# Editing a minibinder against gamma-glutamylcyclotransferase

The target is gamma-glutamylcyclotransferase from Alphaproteobacteria: MRVPLYFAYGSNMDASAMAARCPRSRLIGRGRLAGYRTILMASGFVSVAPDRRMSVHGVLWDVAVGDVAALDRYEDVARGLYAKKNFAILREPVGSVHALTYVGGRPDLGAAPRGYFDGVIAAARAQALPGDYIDYLSGLPSIHQSGRRP

The starting design is a 90-residue minibinder: MSKNLTKKEREEPKKESVVIVFNWIMLFLAGDNEKLLKLLEENKEKIENASYEELIELFKEFTEEAGIDKKLAEYLLEEFEEYIEEKKAM

A model of the two together, with the target as the first chain:
Amino acid sequence: MRVPLYFAYGSNMDASAMAARCPRSRLIGRGRLAGYRTILMASGFVSVAPDRRMSVHGVLWDVAVGDVAALDRYEDVARGLYAKKNFAILREPVGSVHALTYVGGRPDLGAAPRGYFDGVIAAARAQALPGDYIDYLSGLPSIHQSGRRP
Amino acid sequence: MSKNLTKKEREEPKKESVVIVFNWIMLFLAGDNEKLLKLLEENKEKIENASYEELIELFKEFTEEAGIDKKLAEYLLEEFEEYIEEKKAM
Repeated sequence: MRVPLYFAYGSNMDASAMAARCPRSRLIGRGRLAGYRTILMASGFVSVAPDRRMSVHGVLWDVAVGDVAALDRYEDVARGLYAKKNFAILREPVGSVHALTYVGGRPDLGAAPRGYFDGVIAAARAQALPGDYIDYLSGLPSIHQSGRRP
Repeated sequence: MSKNLTKKEREEPKKESVVIVFNWIMLFLAGDNEKLLKLLEENKEKIENASYEELIELFKEFTEEAGIDKKLAEYLLEEFEEYIEEKKAM
């Protein structure tokens, strides 16, 4: 029995970043949150919104109890950037599990650093998420992109 | 006294982490369990101010009262207790 479980659909799909942040974490595999779509908040960070036609794809992590506080701090839960929700996540190739997921709270809080969303797409490719889902991500409006002026 | 950190000032970051872990585990166990979610909401201030021993007691009380699977609750309680012991030793 390997708990607790965490579903990552943003920057924490990047295995190197996750290993640095939560060194005792283990990648379980790919999963999806049915009935939601991935969105960009005004801040430029990712979140999810209900959409019966779509799924959010990502990966499940087994996160050691000792790494949970660092994960919460990264998601800036204390300031309300993200809040935790428990979702049923569909696993590959079959089954479902409950996992905690970070859902955006205040959409105007913070600003995603330059290259953040490109990193999310790169992590999605590295995790071999479905091609049509990656196409969807690539088509999200870039108006939330934050960056420095030339 | 004003020149040295009090016990509270040394212990507050460690306790904050223990409360974070407590709440993470409770939310994981709850899922859509309305009774556990209500217990957490009603006792938010008590949880934030609880001693380590009180958090262990709350863990047991909430999981029993909400009818959480006993084997799962006992497993995670052991993990939580080990985390607390690690923080006490630091």

The site combines target strands (Leu5, Tyr6, Lys84, Asn86, His98, Leu100, Tyr102), a helical stretch from Val65 to Arg73, and loop residues including Met1, Val3 and Pro4. The binder's first helix lies across the strands and helical stretch, while its fourth helix meets the target's N-terminus, Val65 and Gly66.

All structures and binding outcomes here are computed, not measured. Each step edits the binder and is compared with the parent sequence, the best design so far.

## Step 1: W24M and Y83P

The predicted outcome of W24M with Y83P is a large loss of binding. In the parent sequence, Trp24 rests against target Pro4, Tyr6, Val68, Lys84 and Leu100 and hydrogen-bonds to Asp72 and Tyr102. Binder Tyr83 covers target Val65 and Gly66. The variant cannot be placed reliably. Methionine lacks tryptophan's broad ring and NH donor, and proline disrupts helices, so either edit could be responsible.

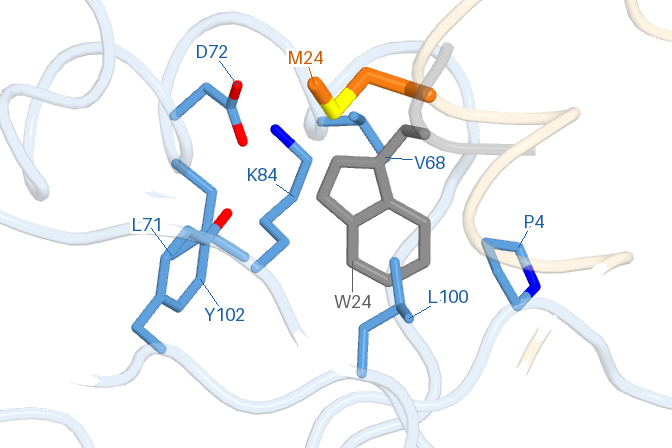
W24M on the parent's pose near target Pro4, Asp72 and Tyr102, with the old side chain gray, the new one orange and target residues blue. Here and below, any dashes link polar atoms that lie close in one sampled model; a bond that most other predictions lack is treated as absent in the text.

## Step 2: I20N

I20N is predicted to weaken binding sharply. Binder Ile20 sits against Ala69 and Asp72 of the target helix, and with asparagine no dependable complex emerges. A polar amide probably makes a poor substitute for that hydrocarbon surface.

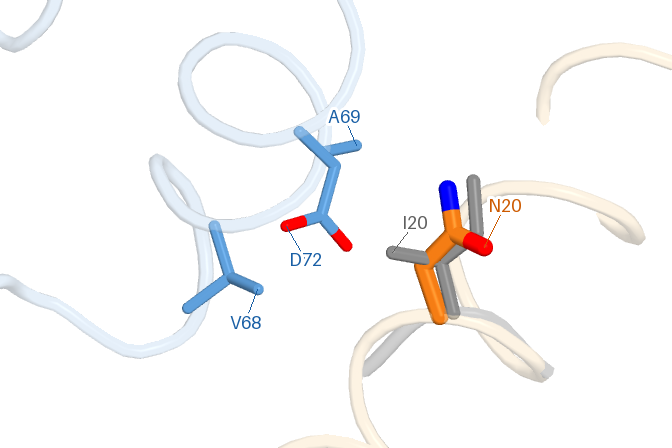
I20N beside target Val68, Ala69 and Asp72.

## Step 3: L72Q and L76F

Under L72Q and L76F, modelled binding is worse. Both fourth-helix leucines touch target Val3, and Leu72 also reaches target Met1. The variant's placement is uncertain, so the cost could come from glutamine's polarity, phenylalanine's bulk or both.

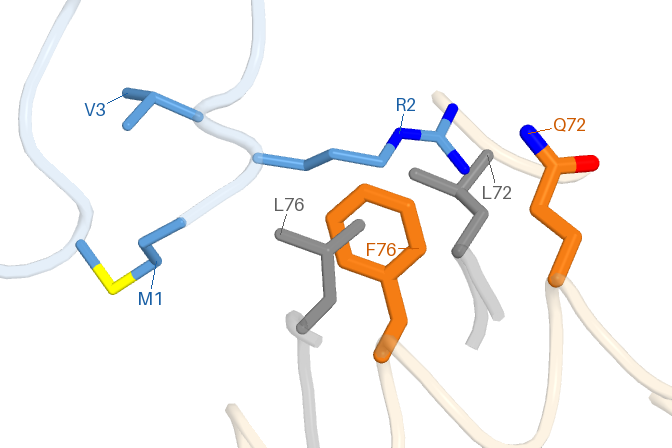
L72Q and L76F near target Met1, Arg2 and Val3.

## Step 4: G31S

The model suggests that G31S leaves affinity far lower than before. Gly31, on the binder's first helix, only grazes target Asn86, and the serine variant has no well-defined binding position. The contacts do not explain so large a loss.

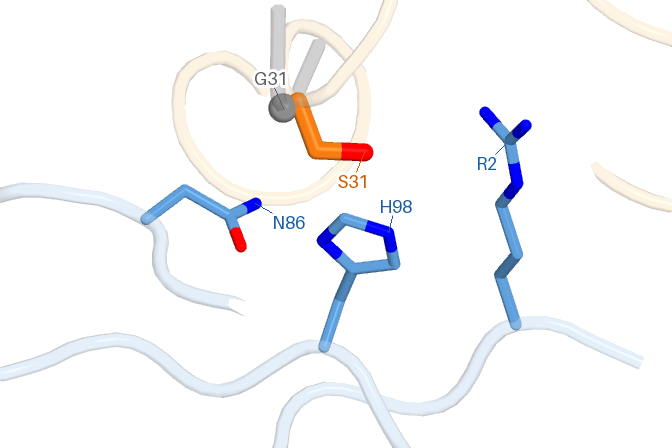
G31S with target Arg2, Asn86 and His98.

## Step 5: F28V

The computed outcome of F28V is a large loss of binding. Binder Phe28 nestles among target Val3, Pro4, Leu5 and Leu100, with a backbone hydrogen bond to Asn86. Valine yields no convincing complex, plausibly because it is too short to span this nonpolar patch.

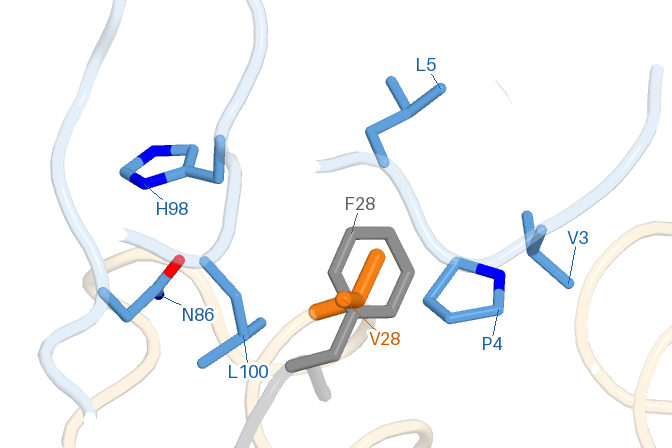
F28V among target Val3, Pro4, Leu5 and Leu100.

## Step 6: V21T and E79K

Together, V21T and E79K are predicted to strengthen binding greatly, and both enter the parent sequence. Binder Thr21 keeps valine's contact with target Val68 and adds Val65. On the fourth helix, Lys79 lies against target Val65, which glutamate hardly reached. Threonine preserves valine's branched shape, and lysine's long hydrocarbon stem may suit a nonpolar neighbour, but neither edit can take the credit alone.

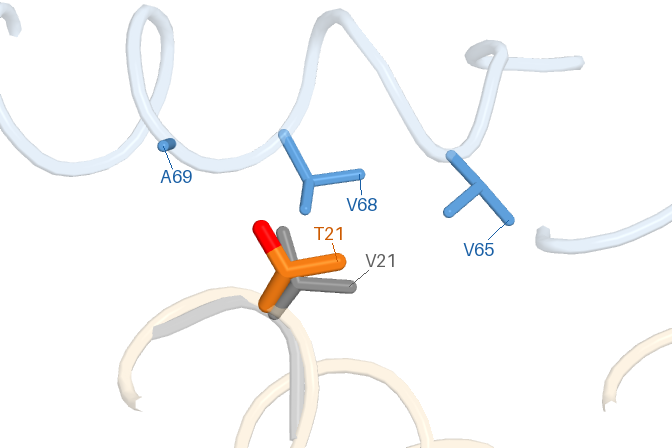
V21T beside target Val65, Val68 and Ala69.

## Step 7: F28L and K79V

Under F28L and K79V, predicted binding is far worse. The edits remove the ring that meets target Val3, Pro4, Leu5 and Leu100 and shorten the side chain on target Val65. With no trustworthy structure for the variant, this step cannot show which contacts suffer.

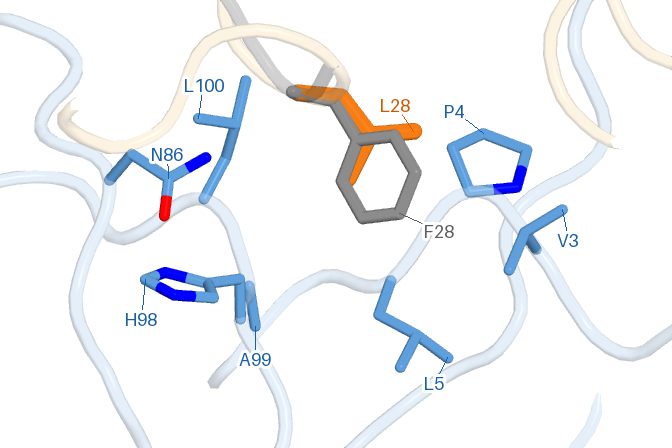
F28L on the parent's pose, with target Val3, Pro4, Leu5 and Leu100.

## Step 8: F28T

The model puts affinity far lower after F28T. Binder Thr28 still touches target Val3 and Pro4, but loses Leu5, Leu100 and the backbone hydrogen bond to Asn86. This suggests that the ring both fills the patch and helps hold the binder's backbone in place.

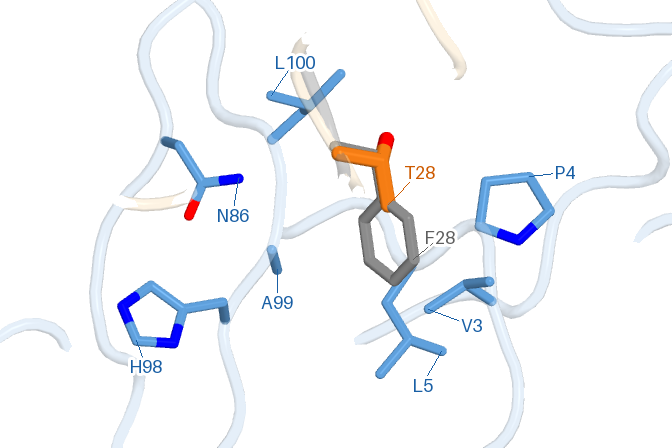
F28T with target Val3, Pro4, Leu5, Asn86 and Leu100.

## Step 9: G31A

The predicted outcome of G31A is a gain in binding, and the edit is carried forward. Where glycine only brushed target Asn86 and His98, alanine's methyl group settles against His98. Binder Asp32 gains a hydrogen bond to that histidine, while binder Tyr83 loses target Val65. Added packing and alanine's preference for helices may both help, though why the similarly small serine fares so differently remains unclear.

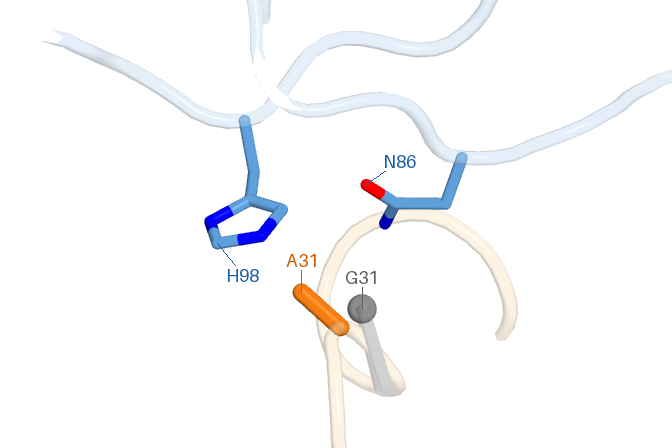
G31A beside target Asn86 and His98.

## Step 10: I25L

I25L is predicted to strengthen binding and joins the parent sequence. On the first helix, Ile25 touches target Val65; leucine keeps that contact and adds target Pro4. The two side chains are isomers, so the benefit likely comes from shape, with leucine branching farther from the backbone.

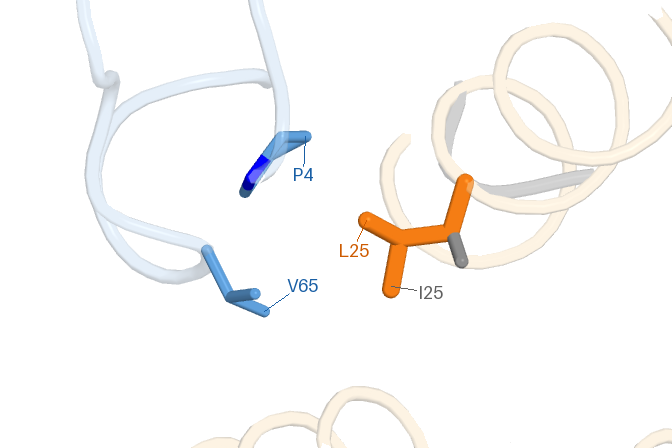
I25L with target Pro4 and Val65.

## Step 11: F28Y and L76A

With F28Y and L76A, computed binding is worse. Binder Tyr28 retains all of phenylalanine's contacts, whereas Ala76 loses leucine's hold on target Val3. That lost packing is a plausible cause, but a penalty for placing tyrosine's hydroxyl in a nonpolar patch cannot be excluded.

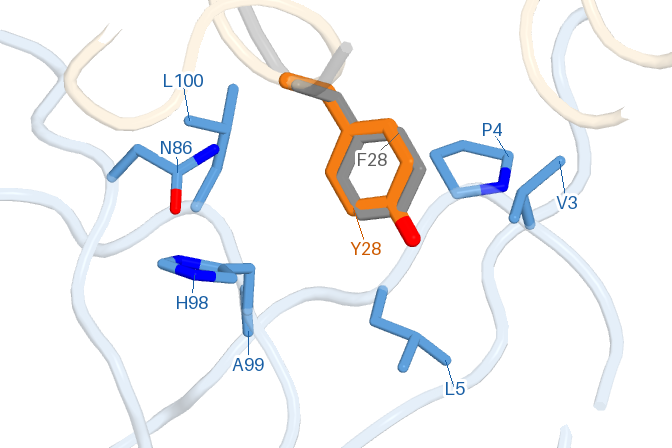
F28Y among target Val3, Pro4, Leu5 and Leu100.

## Step 12: Y83F

The model suggests that Y83F leaves affinity about where it was. In the current parent sequence, Tyr83 touches target Val65 and Gly66, while phenylalanine keeps only Gly66. The hydroxyl and this Val65 contact appear to contribute little. Tyrosine stays.

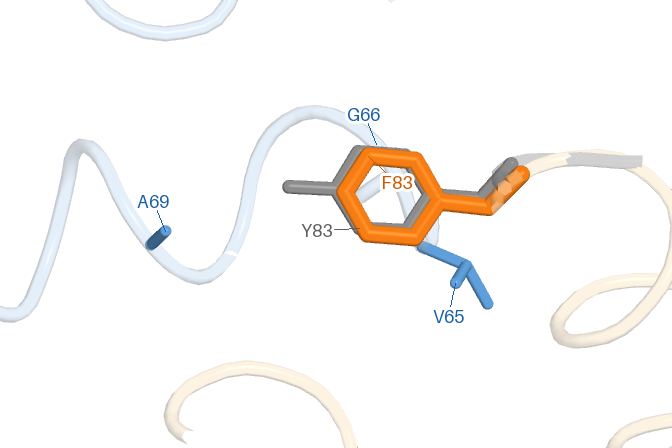
Y83F near target Val65, Gly66 and Ala69.

## Step 13: S17E and E86Q

The expected outcome of S17E with E86Q is no real change in binding. Binder Glu17 replaces serine's hydrogen bond to target Arg73 with a salt bridge and touches Ala69, while binder Phe28 picks up target Ala99. However, neutral Gln86 gives up the binder's salt bridge to target Arg24. These changes may cancel, or each may matter little. Neither edit is kept.

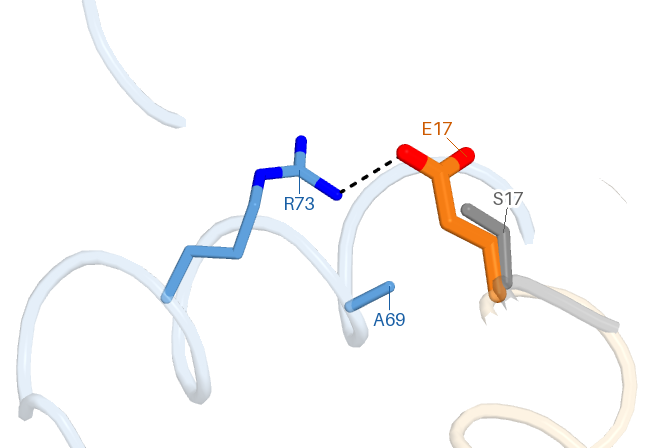
S17E beside target Ala69 and Arg73.

## Step 14: A31M and K71E

A31M with K71E is predicted to weaken binding severely. Binder Met31 reaches target Asn86 as well as His98, and Glu71 loses lysine's glancing contact with target Met1. Elsewhere, binder Trp24 loses its hydrogen bond to target Asp72. That may be the real cost, but it cannot be assigned to either the added bulk or the charge reversal.

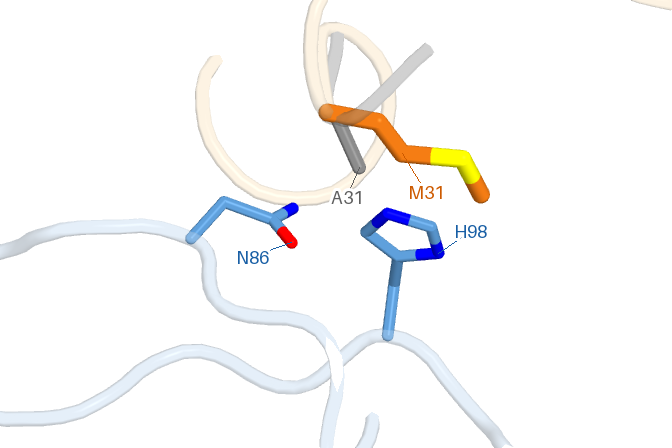
A31M with target Asn86 and His98.

## Step 15: K79V

Under K79V alone, modelled binding is far worse. Valine still touches target Val65, but the binder shifts. Its Trp24 gains target Val63 and loses the hydrogen bond to Asp72, and its Leu72 and Tyr75 both leave target Val3. A short, branched side chain here seems to preserve the local contact at the expense of distant ones.

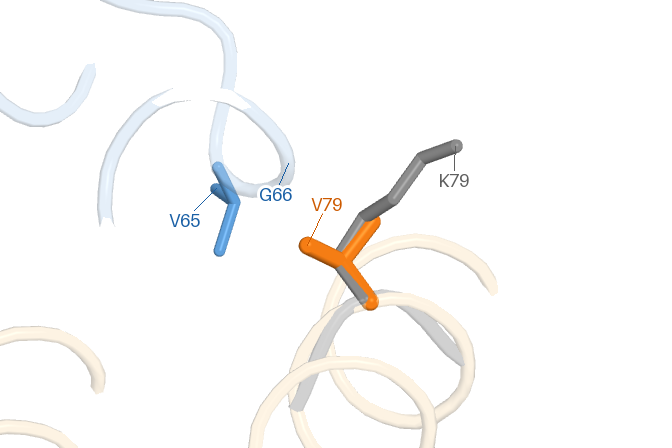
K79V near target Val65 and Gly66, with the parent laid onto the new pose.

## Step 16: L76M

The model suggests that L76M lowers affinity. Binder Met76 keeps leucine's contact with target Val3 and adds Pro4, but binder Leu72 loses its own contact with Val3. The longer, more flexible methionine may disturb the way these neighbours fit together.

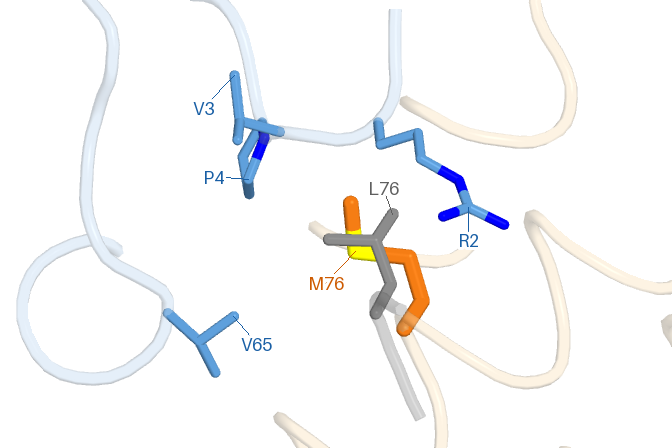
L76M with target Arg2, Val3, Pro4 and Val65.

## Step 17: F28I and F80Y

The predicted outcome of F28I with F80Y is a large loss of binding. In the parent sequence, Phe28 fills the patch between target Val3 and Leu100, while Phe80 only skims target Val65. The variant finds no reliable placement. Losing the ring at binder position 28 fits the earlier results, although the new hydroxyl at 80 may contribute.

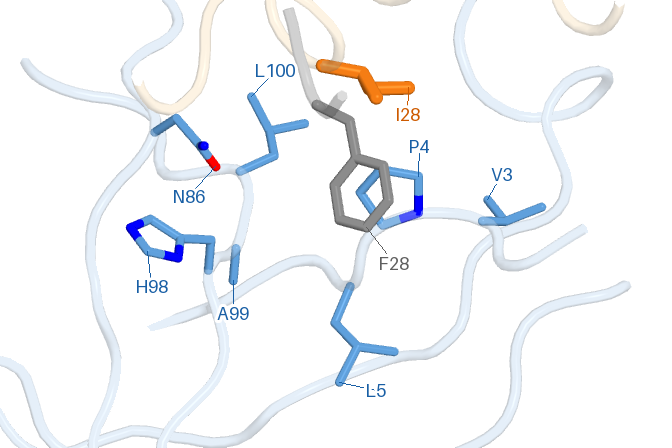
F28I among target Val3, Pro4, Leu5 and Leu100.

## Step 18: A31Q

A31Q is predicted to leave binding essentially unchanged, so alanine stays. Binder Gln31 keeps target His98 and adds Asn86 without evident benefit. Because this long, polar side chain is tolerated, neither size nor polarity alone explains the results at position 31.

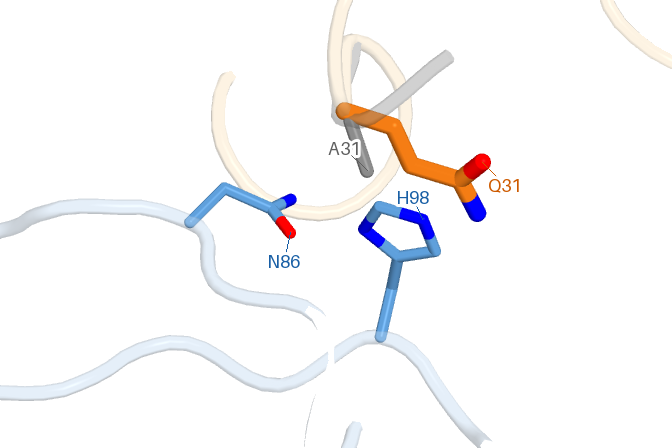
A31Q beside target Asn86 and His98.

## The resulting design

The best design carries V21T, I25L, G31A and E79K, and is predicted to bind far better than the start, with a confidently modelled interface.

Its sequence is: MSKNLTKKEREEPKKESVVITFNWLMLFLAADNEKLLKLLEENKEKIENASYEELIELFKEFTEEAGIDKKLAEYLLEKFEEYIEEKKAM

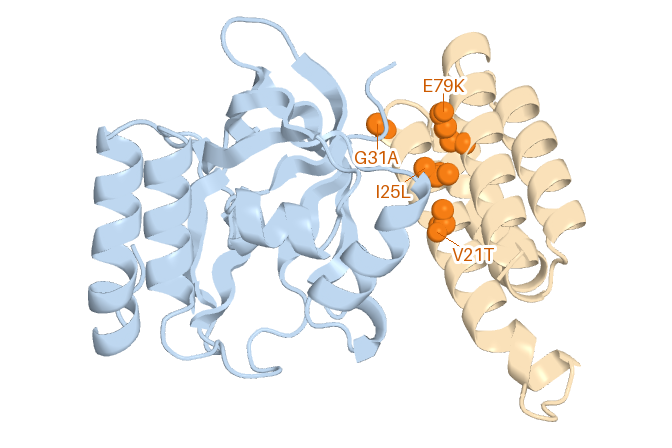
The whole final complex, with the target pale blue, the binder pale orange and side chains that differ from the start as orange spheres.

## What this target wants from a binder

On the binder's first helix, the predictions favor large aromatic side chains at 24 and 28. Phe28 spans target Val3, Pro4, Leu5 and Leu100. Trp24 combines broad packing with hydrogen bonds to target Asp72 and Tyr102, though it is never edited alone. Around them, the favored binder residues are nonpolar Ile20, Leu25 reaching target Pro4 and Val65, and Ala31 against target His98, where glutamine does about as well.

On the fourth helix, they favor Leu72 and Leu76 around target Val3, and the long Lys79 side chain across target Val65, whose gain comes together with binder Thr21. Binder position 83 accepts tyrosine or phenylalanine, and trading a salt bridge to target Arg24 for one to Arg73 makes little predicted difference.

The predictions argue against small or nonaromatic residues at binder position 28, asparagine at 20, serine at 31, methionine at 76 and valine at 79. They also caution against gaining a local contact while losing packing on target Val3 or the hydrogen bond from binder Trp24 to target Asp72.